A tyrosine on one helix of the target, a bacterial YkgJ family cysteine cluster protein, sits at the heart of this site, where aromatic rings of an 82-residue minibinder rest against it.

Target sequence: MEIDDLYAMIPRVPCPPGCITCCENFGVPSRTPVEDERIKAYLKEKGMSVKEATGTRCPYVTERGCSIYPVRPFICRLYGTSPNYMCIENYRPERLLSLEEEEELLHLYYLHFSEERR

Starting binder sequence: NLLRRLRRIRRRVRRAYLEEYGYKNPNEIAFNEFLDYEFFKVSEEMESEESLRELVLEAIEKMAREFNLPEELFERMKEALQ

A model of the two together, with the target as the first chain:
């Protein structure tokens, strides 16, 4: 399974342009080694540096939105789509994932792409 | 089946955390990621109800240390094993 196959299973949240509420309040989400490498490659292509968070604000957030949006990790894509990851601004896809669908997506994510450290 | 039971316990543990700190707390995503990964590891290692209970207790203890959870909350999380 490729990680883009997993991402394709996640419905799109209709976030308004410039909404960054989750990026400001939930810190830097963890990511798998393959996702980390994708982000590093993207940053290098754009002439940007790898950044570290020092609080709840994601270091990749800008006034225009997420600066790494095309390569954002699984958790950033899942946010807003499922019962345990509801958008705090209440933006929702046309169909929310069920709890069972959320649990299966998380299982596939960790089964195939597990974080190096845990 | 064991997987269904494990997922029910995880839902109860998550609920206890969110009831204590609210759904918009700064550590919500970090906690959810830690919980989901620890319980994934339990699902890979468990072979019986007894091993499930032991592994879940270990996961809850690890979470209590990692997130510096109050003793009362830790005790409520252990109730999920019932």
């Amino acid at each position: 399974m490729e990680i883009d196959d997993l991402y394709a299973m996640i419905p799109r949240v209709p976030c308004p342009p410039g909404c960054i509420t989750c990026c400001e309040n939930f810190g830097v989400p963890s990511r798998t080694p393959v996702e980390d490498e994708r982000i590093k490659a993207y940053l290098k292509e754009k002439g940007m540096s790898v950044k570290e968070a020092t609080g709840t604000r994601c270091p990749y957030v800008t006034e225009r939105g997420c600066s790494i949006y095309p390569v954002r990790p699984f958790i950033c894509r899942l946010y807003g789509t499922s019962p345990n990851y509801m958008c705090i601004e209440n933006y929702r896809p046309e169909r929310l994932l069920s709890l069972e669908e959320e649990e299966e997506l998380l299982h596939l994510y960790y089964l195939h792409f597990s974080e190096e450290r845990r | 089946n064991l997987l269904r039971r494990l997922r029910r316990i995880r839902r109860r543990v998550r609920r206890a955390y969110l009831e204590e700190y609210g759904y918009k707390n700064p550590n919500e995503i970090a906690f959810n990621e830690f919980l989901d990964y620890e319980f994934f590891k339990v699902s890979e290692e468990m072979e019986s109800e007894e091993s499930l209970r032991e592994l879940v207790l270990e996961a809850i203890e690890k979470m209590a240390r990692e997130f510096n959870l109050p003793e009362e909350l830790f005790e409520r999380m252990k109730e999920a094993l019932q």

All structures and binding outcomes here are computed predictions, and none has been measured in an experiment.

That tyrosine is target Tyr110. The binder's second helix lies across it and reaches the target loop carrying Asn84 and Tyr85, while its first helix presents arginines to target Glu103 and Glu104. Each trial edits the binder's parent sequence, meaning the best design so far, and is compared with it.

Problem: Binder Phe40, in the second helix, rests against target His107, Tyr110 and Leu111. What does F40W do?

Solution: The variant ranks about the same, and the parent sequence stays. Trp40 keeps those neighbours and adds a hydrogen bond to His107. Binder Arg11 meanwhile loses its salt bridge to target Glu103, so gains and losses may cancel.

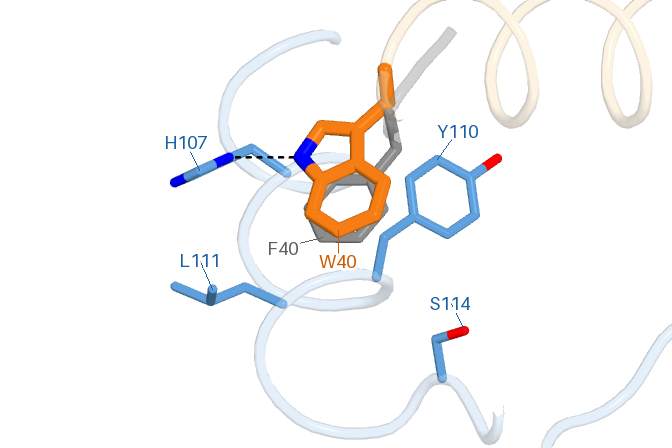
F40W beside target His107, Tyr110 and Leu111, with the old side chain gray, the new one orange and target residues blue. Each close-up shows one of several predicted models, with close polar atoms joined by dashes; the discussion ignores those that don't recur across predictions.

Problem: In the second helix, binder Asn32 hydrogen-bonds to the backbone of target Asn84 and touches Tyr85, while binder Tyr37 leans on target Tyr110. How does N32S/Y37K fare?

Solution: It ranks worse, and its placement on the target is uncertain. Serine may be too short to reach the loop, and lysine lacks an aromatic face, but either edit could be responsible.

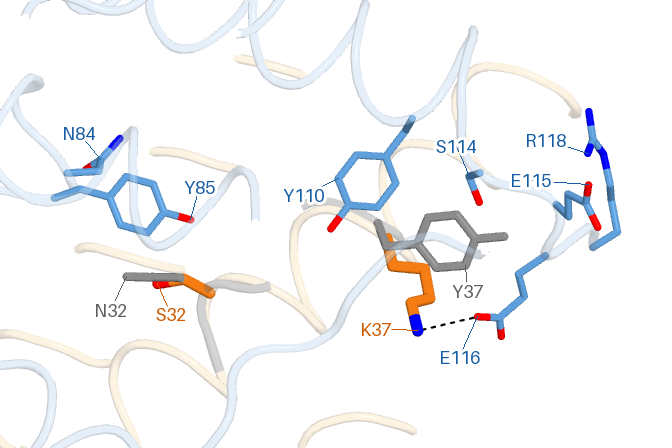
N32S/Y37K with target Asn84, Tyr85 and Tyr110.

Problem: Binder Glu33 hydrogen-bonds to target Ser30, touches Ile75 and bonds through its own backbone to Tyr110. What if it changes along with its loop-binding neighbour Asn32, in N32V/E33H?

Solution: This is expected to be a far weaker binder, with no reliable arrangement of the complex. Valine has no side-chain hydrogen bonds to offer and histidine may fit poorly, though their effects cannot be separated.

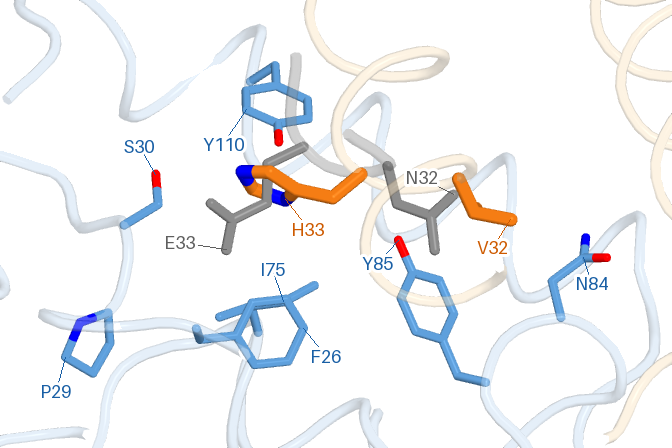
N32V/E33H with target Ser30, Ile75, Asn84 and Tyr85.

Problem: Binder Arg7, in the first helix, lies against target Glu103 and forms a salt bridge with Glu104. What follows from R7G?

Solution: The variant underperforms heavily in silico and cannot be placed with confidence. Glycine removes a positive charge facing an acidic patch and tends to loosen helices, and both effects may contribute.

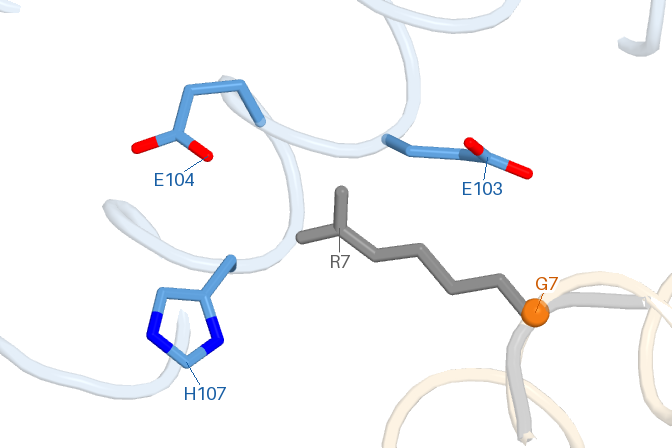
R7G laid onto the parent's pose, near target Glu103, Glu104 and His107.

Problem: Binder Tyr23, in the loop between the first two helices, has no lasting target contact, whereas Glu33 meets target Ser30, Ile75 and Tyr110. How does Y23Q/E33Q compare?

Solution: It ranks better and becomes the parent sequence. Gln33 sits against target Pro29 and Ile75, and Gln23 has no steady partner in this model. A neutral amide may suit that partly nonpolar spot better than a charge, although neither edit is tested alone.

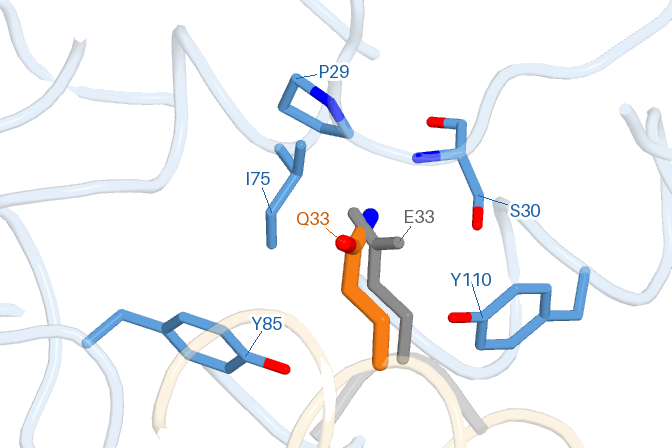
E33Q with target Pro29, Ser30 and Ile75.

Problem: Binder Pro26, in the loop, only grazes target Asn25, Phe26 and Thr56, and binder Glu28, early in the second helix, has no steady partner. What comes of P26H/E28Y?

Solution: The pair outperforms the parent sequence in silico and is carried forward. His26 settles against target Thr56, and Tyr28 hydrogen-bonds to the backbone of target Asn84. Binder Gln23 now also reaches target Ile88. Together the edits seem to seat this end of the binder more closely on the target's loops.

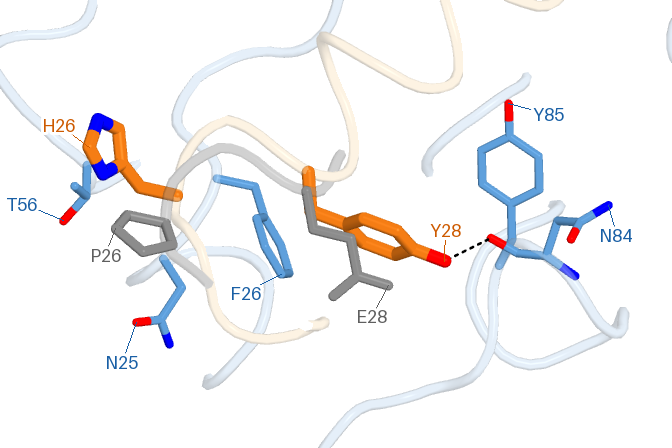
P26H/E28Y with target Asn25, Phe26, Thr56 and Asn84.

Problem: Binder Ile29, in the second helix, nestles against target Phe26 and Tyr79. Binder Gln33 now hydrogen-bonds to the backbone of target Ser30 and touches Ile75. What does I29F/Q33E do?

Solution: It ranks far worse. Phe29 additionally reaches target Ile75 and Tyr85, and Glu33 forms a salt bridge with target Arg117, so the new contacts do not explain the drop. Crowding by the ring or partial burial of the charge might.

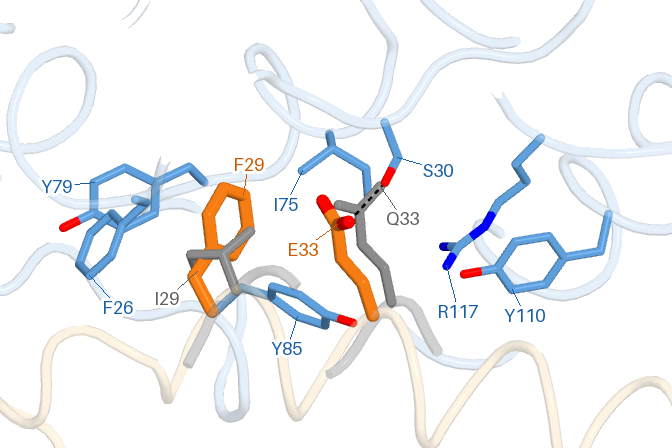
I29F/Q33E with target Phe26, Ser30, Ile75, Tyr79 and Arg117.

Problem: In the parent sequence, binder Gln23 hydrogen-bonds to the backbone of target Met86 and lies against Ile88. How does Q23D fare?

Solution: A weaker binder is expected. Asp23 holds neither contact, probably because it is shorter and its side chain cannot donate a hydrogen bond.

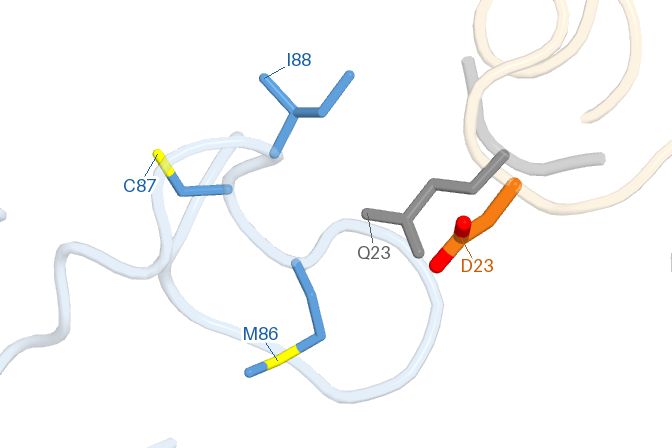
Q23D with target Met86, Cys87 and Ile88.

Problem: Binder Tyr28 bonds to the backbone of target Asn84, while binder Val56, in the third helix, makes no regular target contact. What is the effect of Y28G/V56A?

Solution: The variant ranks far worse. Gly28 loses the bond to Asn84, and binder Gln33 loses its bond to the target Ser30 backbone. Glycine may also fray the helix, and alanine could weaken the binder's own packing, so the cause may be shared.

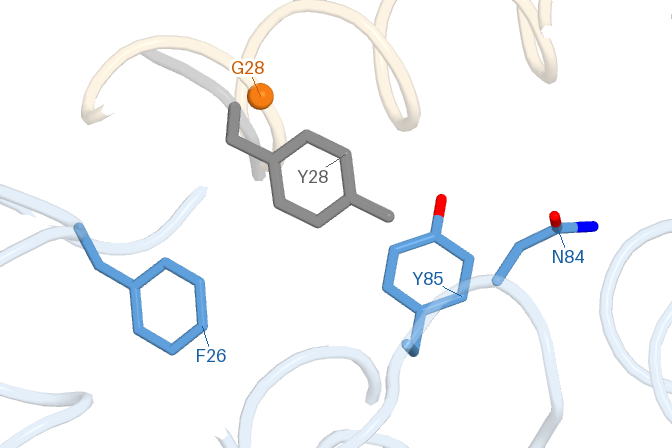
Y28G with target Phe26, Asn84 and Tyr85.

Problem: Binder Asp36, midway along the second helix, hydrogen-bonds to target Tyr85 and touches Leu106. What happens when D36K reverses its charge?

Solution: The result is expected to be a far weaker binder, and no dependable pose emerges. Although acidic target Glu102 is nearby, a short hydrogen-bond acceptor appears to suit this spot better than a long, positive side chain.

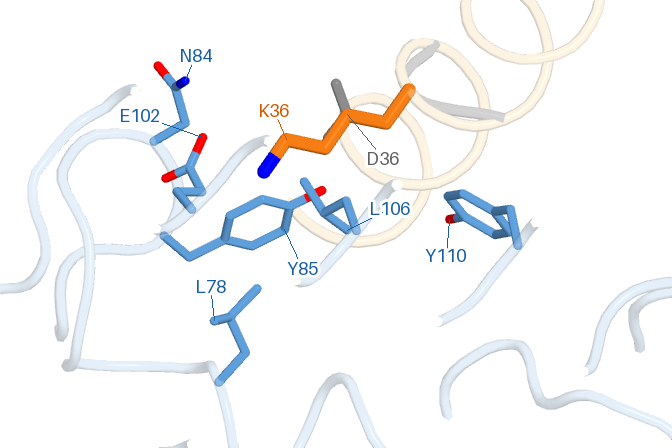
D36K laid onto the parent's pose, near target Tyr85, Glu102 and Leu106.

Problem: Binder Ile29 contacts the rings of target Phe26 and Tyr79. Does trimming it with I29V matter?

Solution: The two designs rank about level, so Ile29 stays. Valine reaches the same rings, suggesting that either branched, nonpolar side chain can serve.

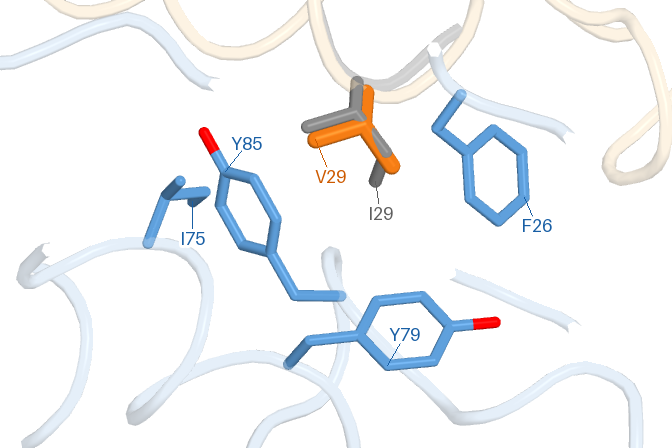
I29V with target Phe26, Ile75, Tyr79 and Tyr85.

Problem: Binder His26 touches target Thr56, and binder Gln33 bonds to the backbone of target Ser30. What if H26P/Q33E restores both starting residues?

Solution: It underperforms in silico. Pro26 merely brushes target Asn25, and Glu33 still bonds to Ser30 but no longer to its backbone. This fits a preference for glutamine at position 33, though losing the Thr56 contact could also account for it.

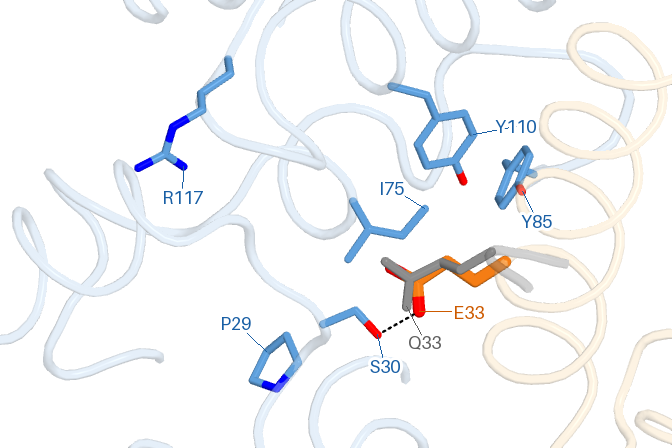
Q33E with target Pro29, Ser30 and Ile75.

Problem: Binder Tyr28 reaches the backbone of target Asn84 with a hydrogen bond. How does another polar side chain compare, in Y28Q?

Solution: The edit ranks worse. Gln28 hardly reaches Asn84, and binder Gln23 and Asp36 slip away from target Ile88 and Leu106, respectively. Tyrosine's long, rigid ring probably positions its polar tip better.

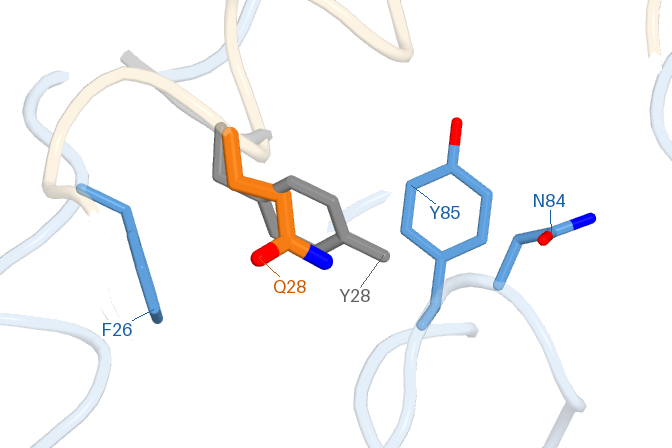
Y28Q with target Phe26, Asn84 and Tyr85.

Problem: Binder Tyr28 bonds to target Asn84, and binder Phe40 covers target His107, Tyr110 and Leu111. What does Y28F/F40I give?

Solution: It is expected to be a weaker binder. Phe28, lacking the hydroxyl, gives up the bond and leans on target Phe26, while Ile40 trades target Leu111 for Leu106. Either the missing hydroxyl or the missing ring at position 40 could be the cost.

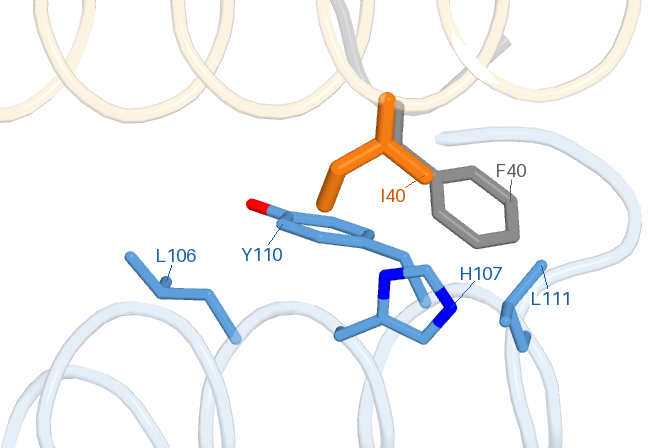
F40I with target Leu106, His107, Tyr110 and Leu111.

Problem: Binder Arg7 now forms its salt bridge with target Glu103, and binder Phe40 still spans the patch around target Tyr110. Where does R7D/F40H rank?

Solution: It ranks far worse. Asp7 puts a negative charge close to Glu103, and His40 retains only Tyr110. Repulsion and reduced nonpolar contact plausibly both play a part.

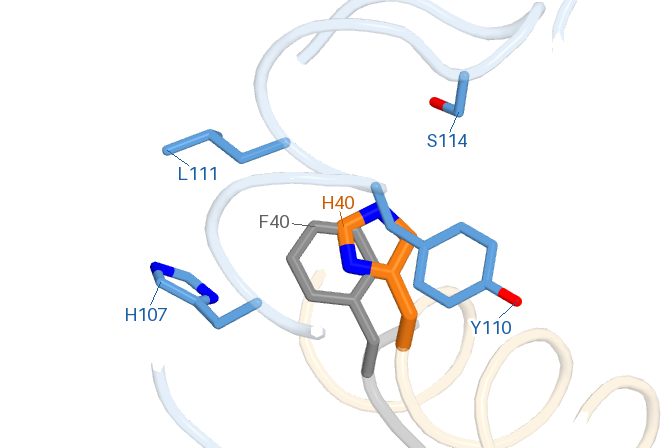
F40H with target His107, Tyr110 and Leu111.

Problem: Binder Gln33 fits against target Ser30 and Ile75, and binder Phe40 against target His107, Tyr110 and Leu111. What happens with the smaller side chains of Q33N/F40L?

Solution: The variant underperforms by a wide margin in silico, and its pose is too uncertain to read contacts from. Asparagine may fall short of Ser30, or leucine may cover the target helix less well than a ring.

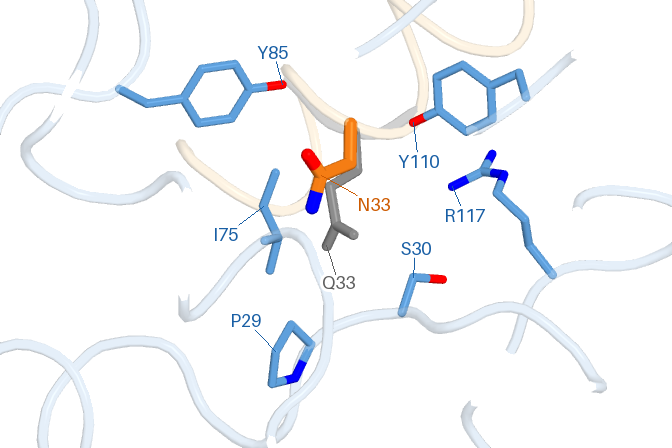
Q33N laid onto the parent's pose, near target Pro29, Ser30 and Ile75.

Problem: Binder Arg7 pairs with target Glu103, and binder Phe40 meets target His107, Tyr110 and Leu111. How do tyrosines fare at both positions, in R7Y/F40Y?

Solution: They rank worse. Tyr7 touches Glu103 but cannot form a salt bridge, and Tyr40 keeps Tyr110 and Leu111 but loses His107. Either loss could explain the result.

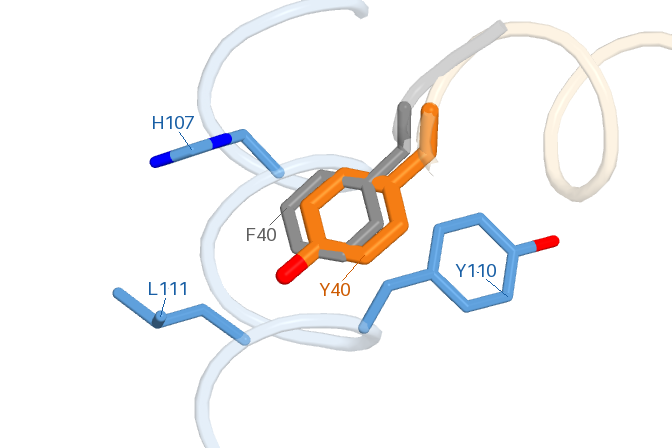
F40Y with target His107, Tyr110 and Leu111.

Problem: Binder Phe40 touches target His107, Tyr110 and Leu111, as it did at the start. What does F40W do now that the parent sequence carries Y23Q/P26H/E28Y/E33Q?

Solution: It outperforms the parent sequence in silico and is kept. Trp40 preserves the packing and hydrogen-bonds to His107, presumably through its ring NH. It made the same contacts in the first trial without a gain, so they alone do not explain the difference. The benefit seems to depend on the edits made since.

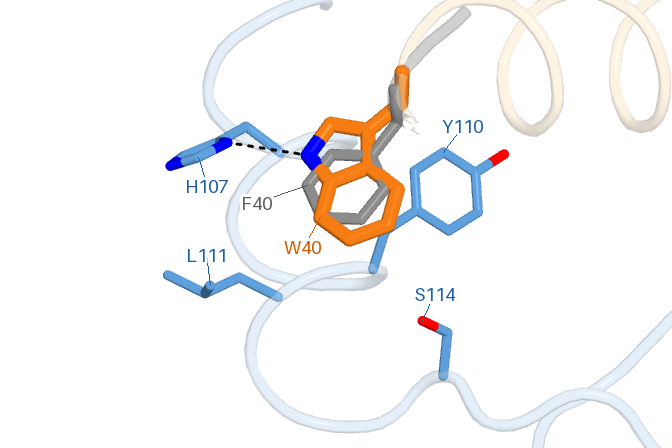
F40W with target His107, Tyr110, Leu111 and Ser114.

The best design overall carries Y23Q/P26H/E28Y/E33Q/F40W. It ranks far better than the starting design, and its interface is predicted with confidence.

Final binder sequence: NLLRRLRRIRRRVRRAYLEEYGQKNHNYIAFNQFLDYEFWKVSEEMESEESLRELVLEAIEKMAREFNLPEELFERMKEALQ

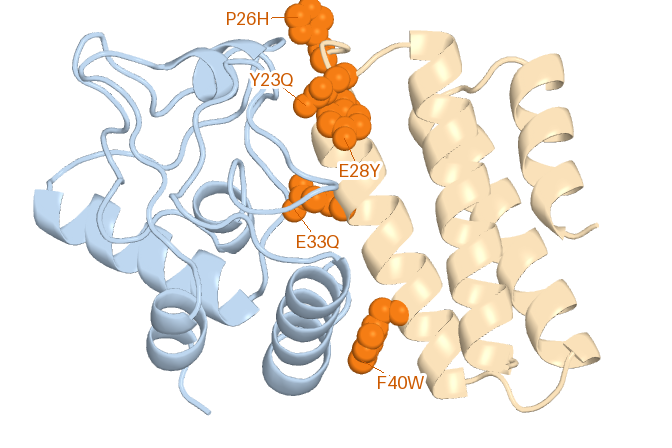
The whole final complex, with the target pale blue, the binder pale orange and the side chains that differ from the start as orange spheres.

Against this target, the predictions favor a second helix that combines nonpolar packing with hydrogen bonds to the backbone of target loops. That means tyrosine at binder position 28 for target Asn84, isoleucine or valine at 29 for target Phe26 and Tyr79, and aspartate at 36 for target Tyr85. Position 40 does best with a large aromatic side chain spanning target His107, Tyr110 and Leu111, with tryptophan ahead once the other edits are present. Binder Asn32 by target Asn84, Gln33 by target Ser30 and Tyr37 on target Tyr110 also appear favored, although the evidence comes only from paired edits.

On either side of that helix, the predictions favor arginine at binder position 7, facing target Glu103 alongside the untested binder Arg10, and glutamine over aspartate at 23, reaching target Met86 and Ile88. Binder His26 may help by resting on target Thr56.

They disfavor glycine at binder position 7, glutamine at 28 and lysine at 36. Paired edits also caution against an acid at 7 or 33, loss of the hydroxyl at 28, a bulky ring at 29 and smaller side chains at 32, 33 or 40.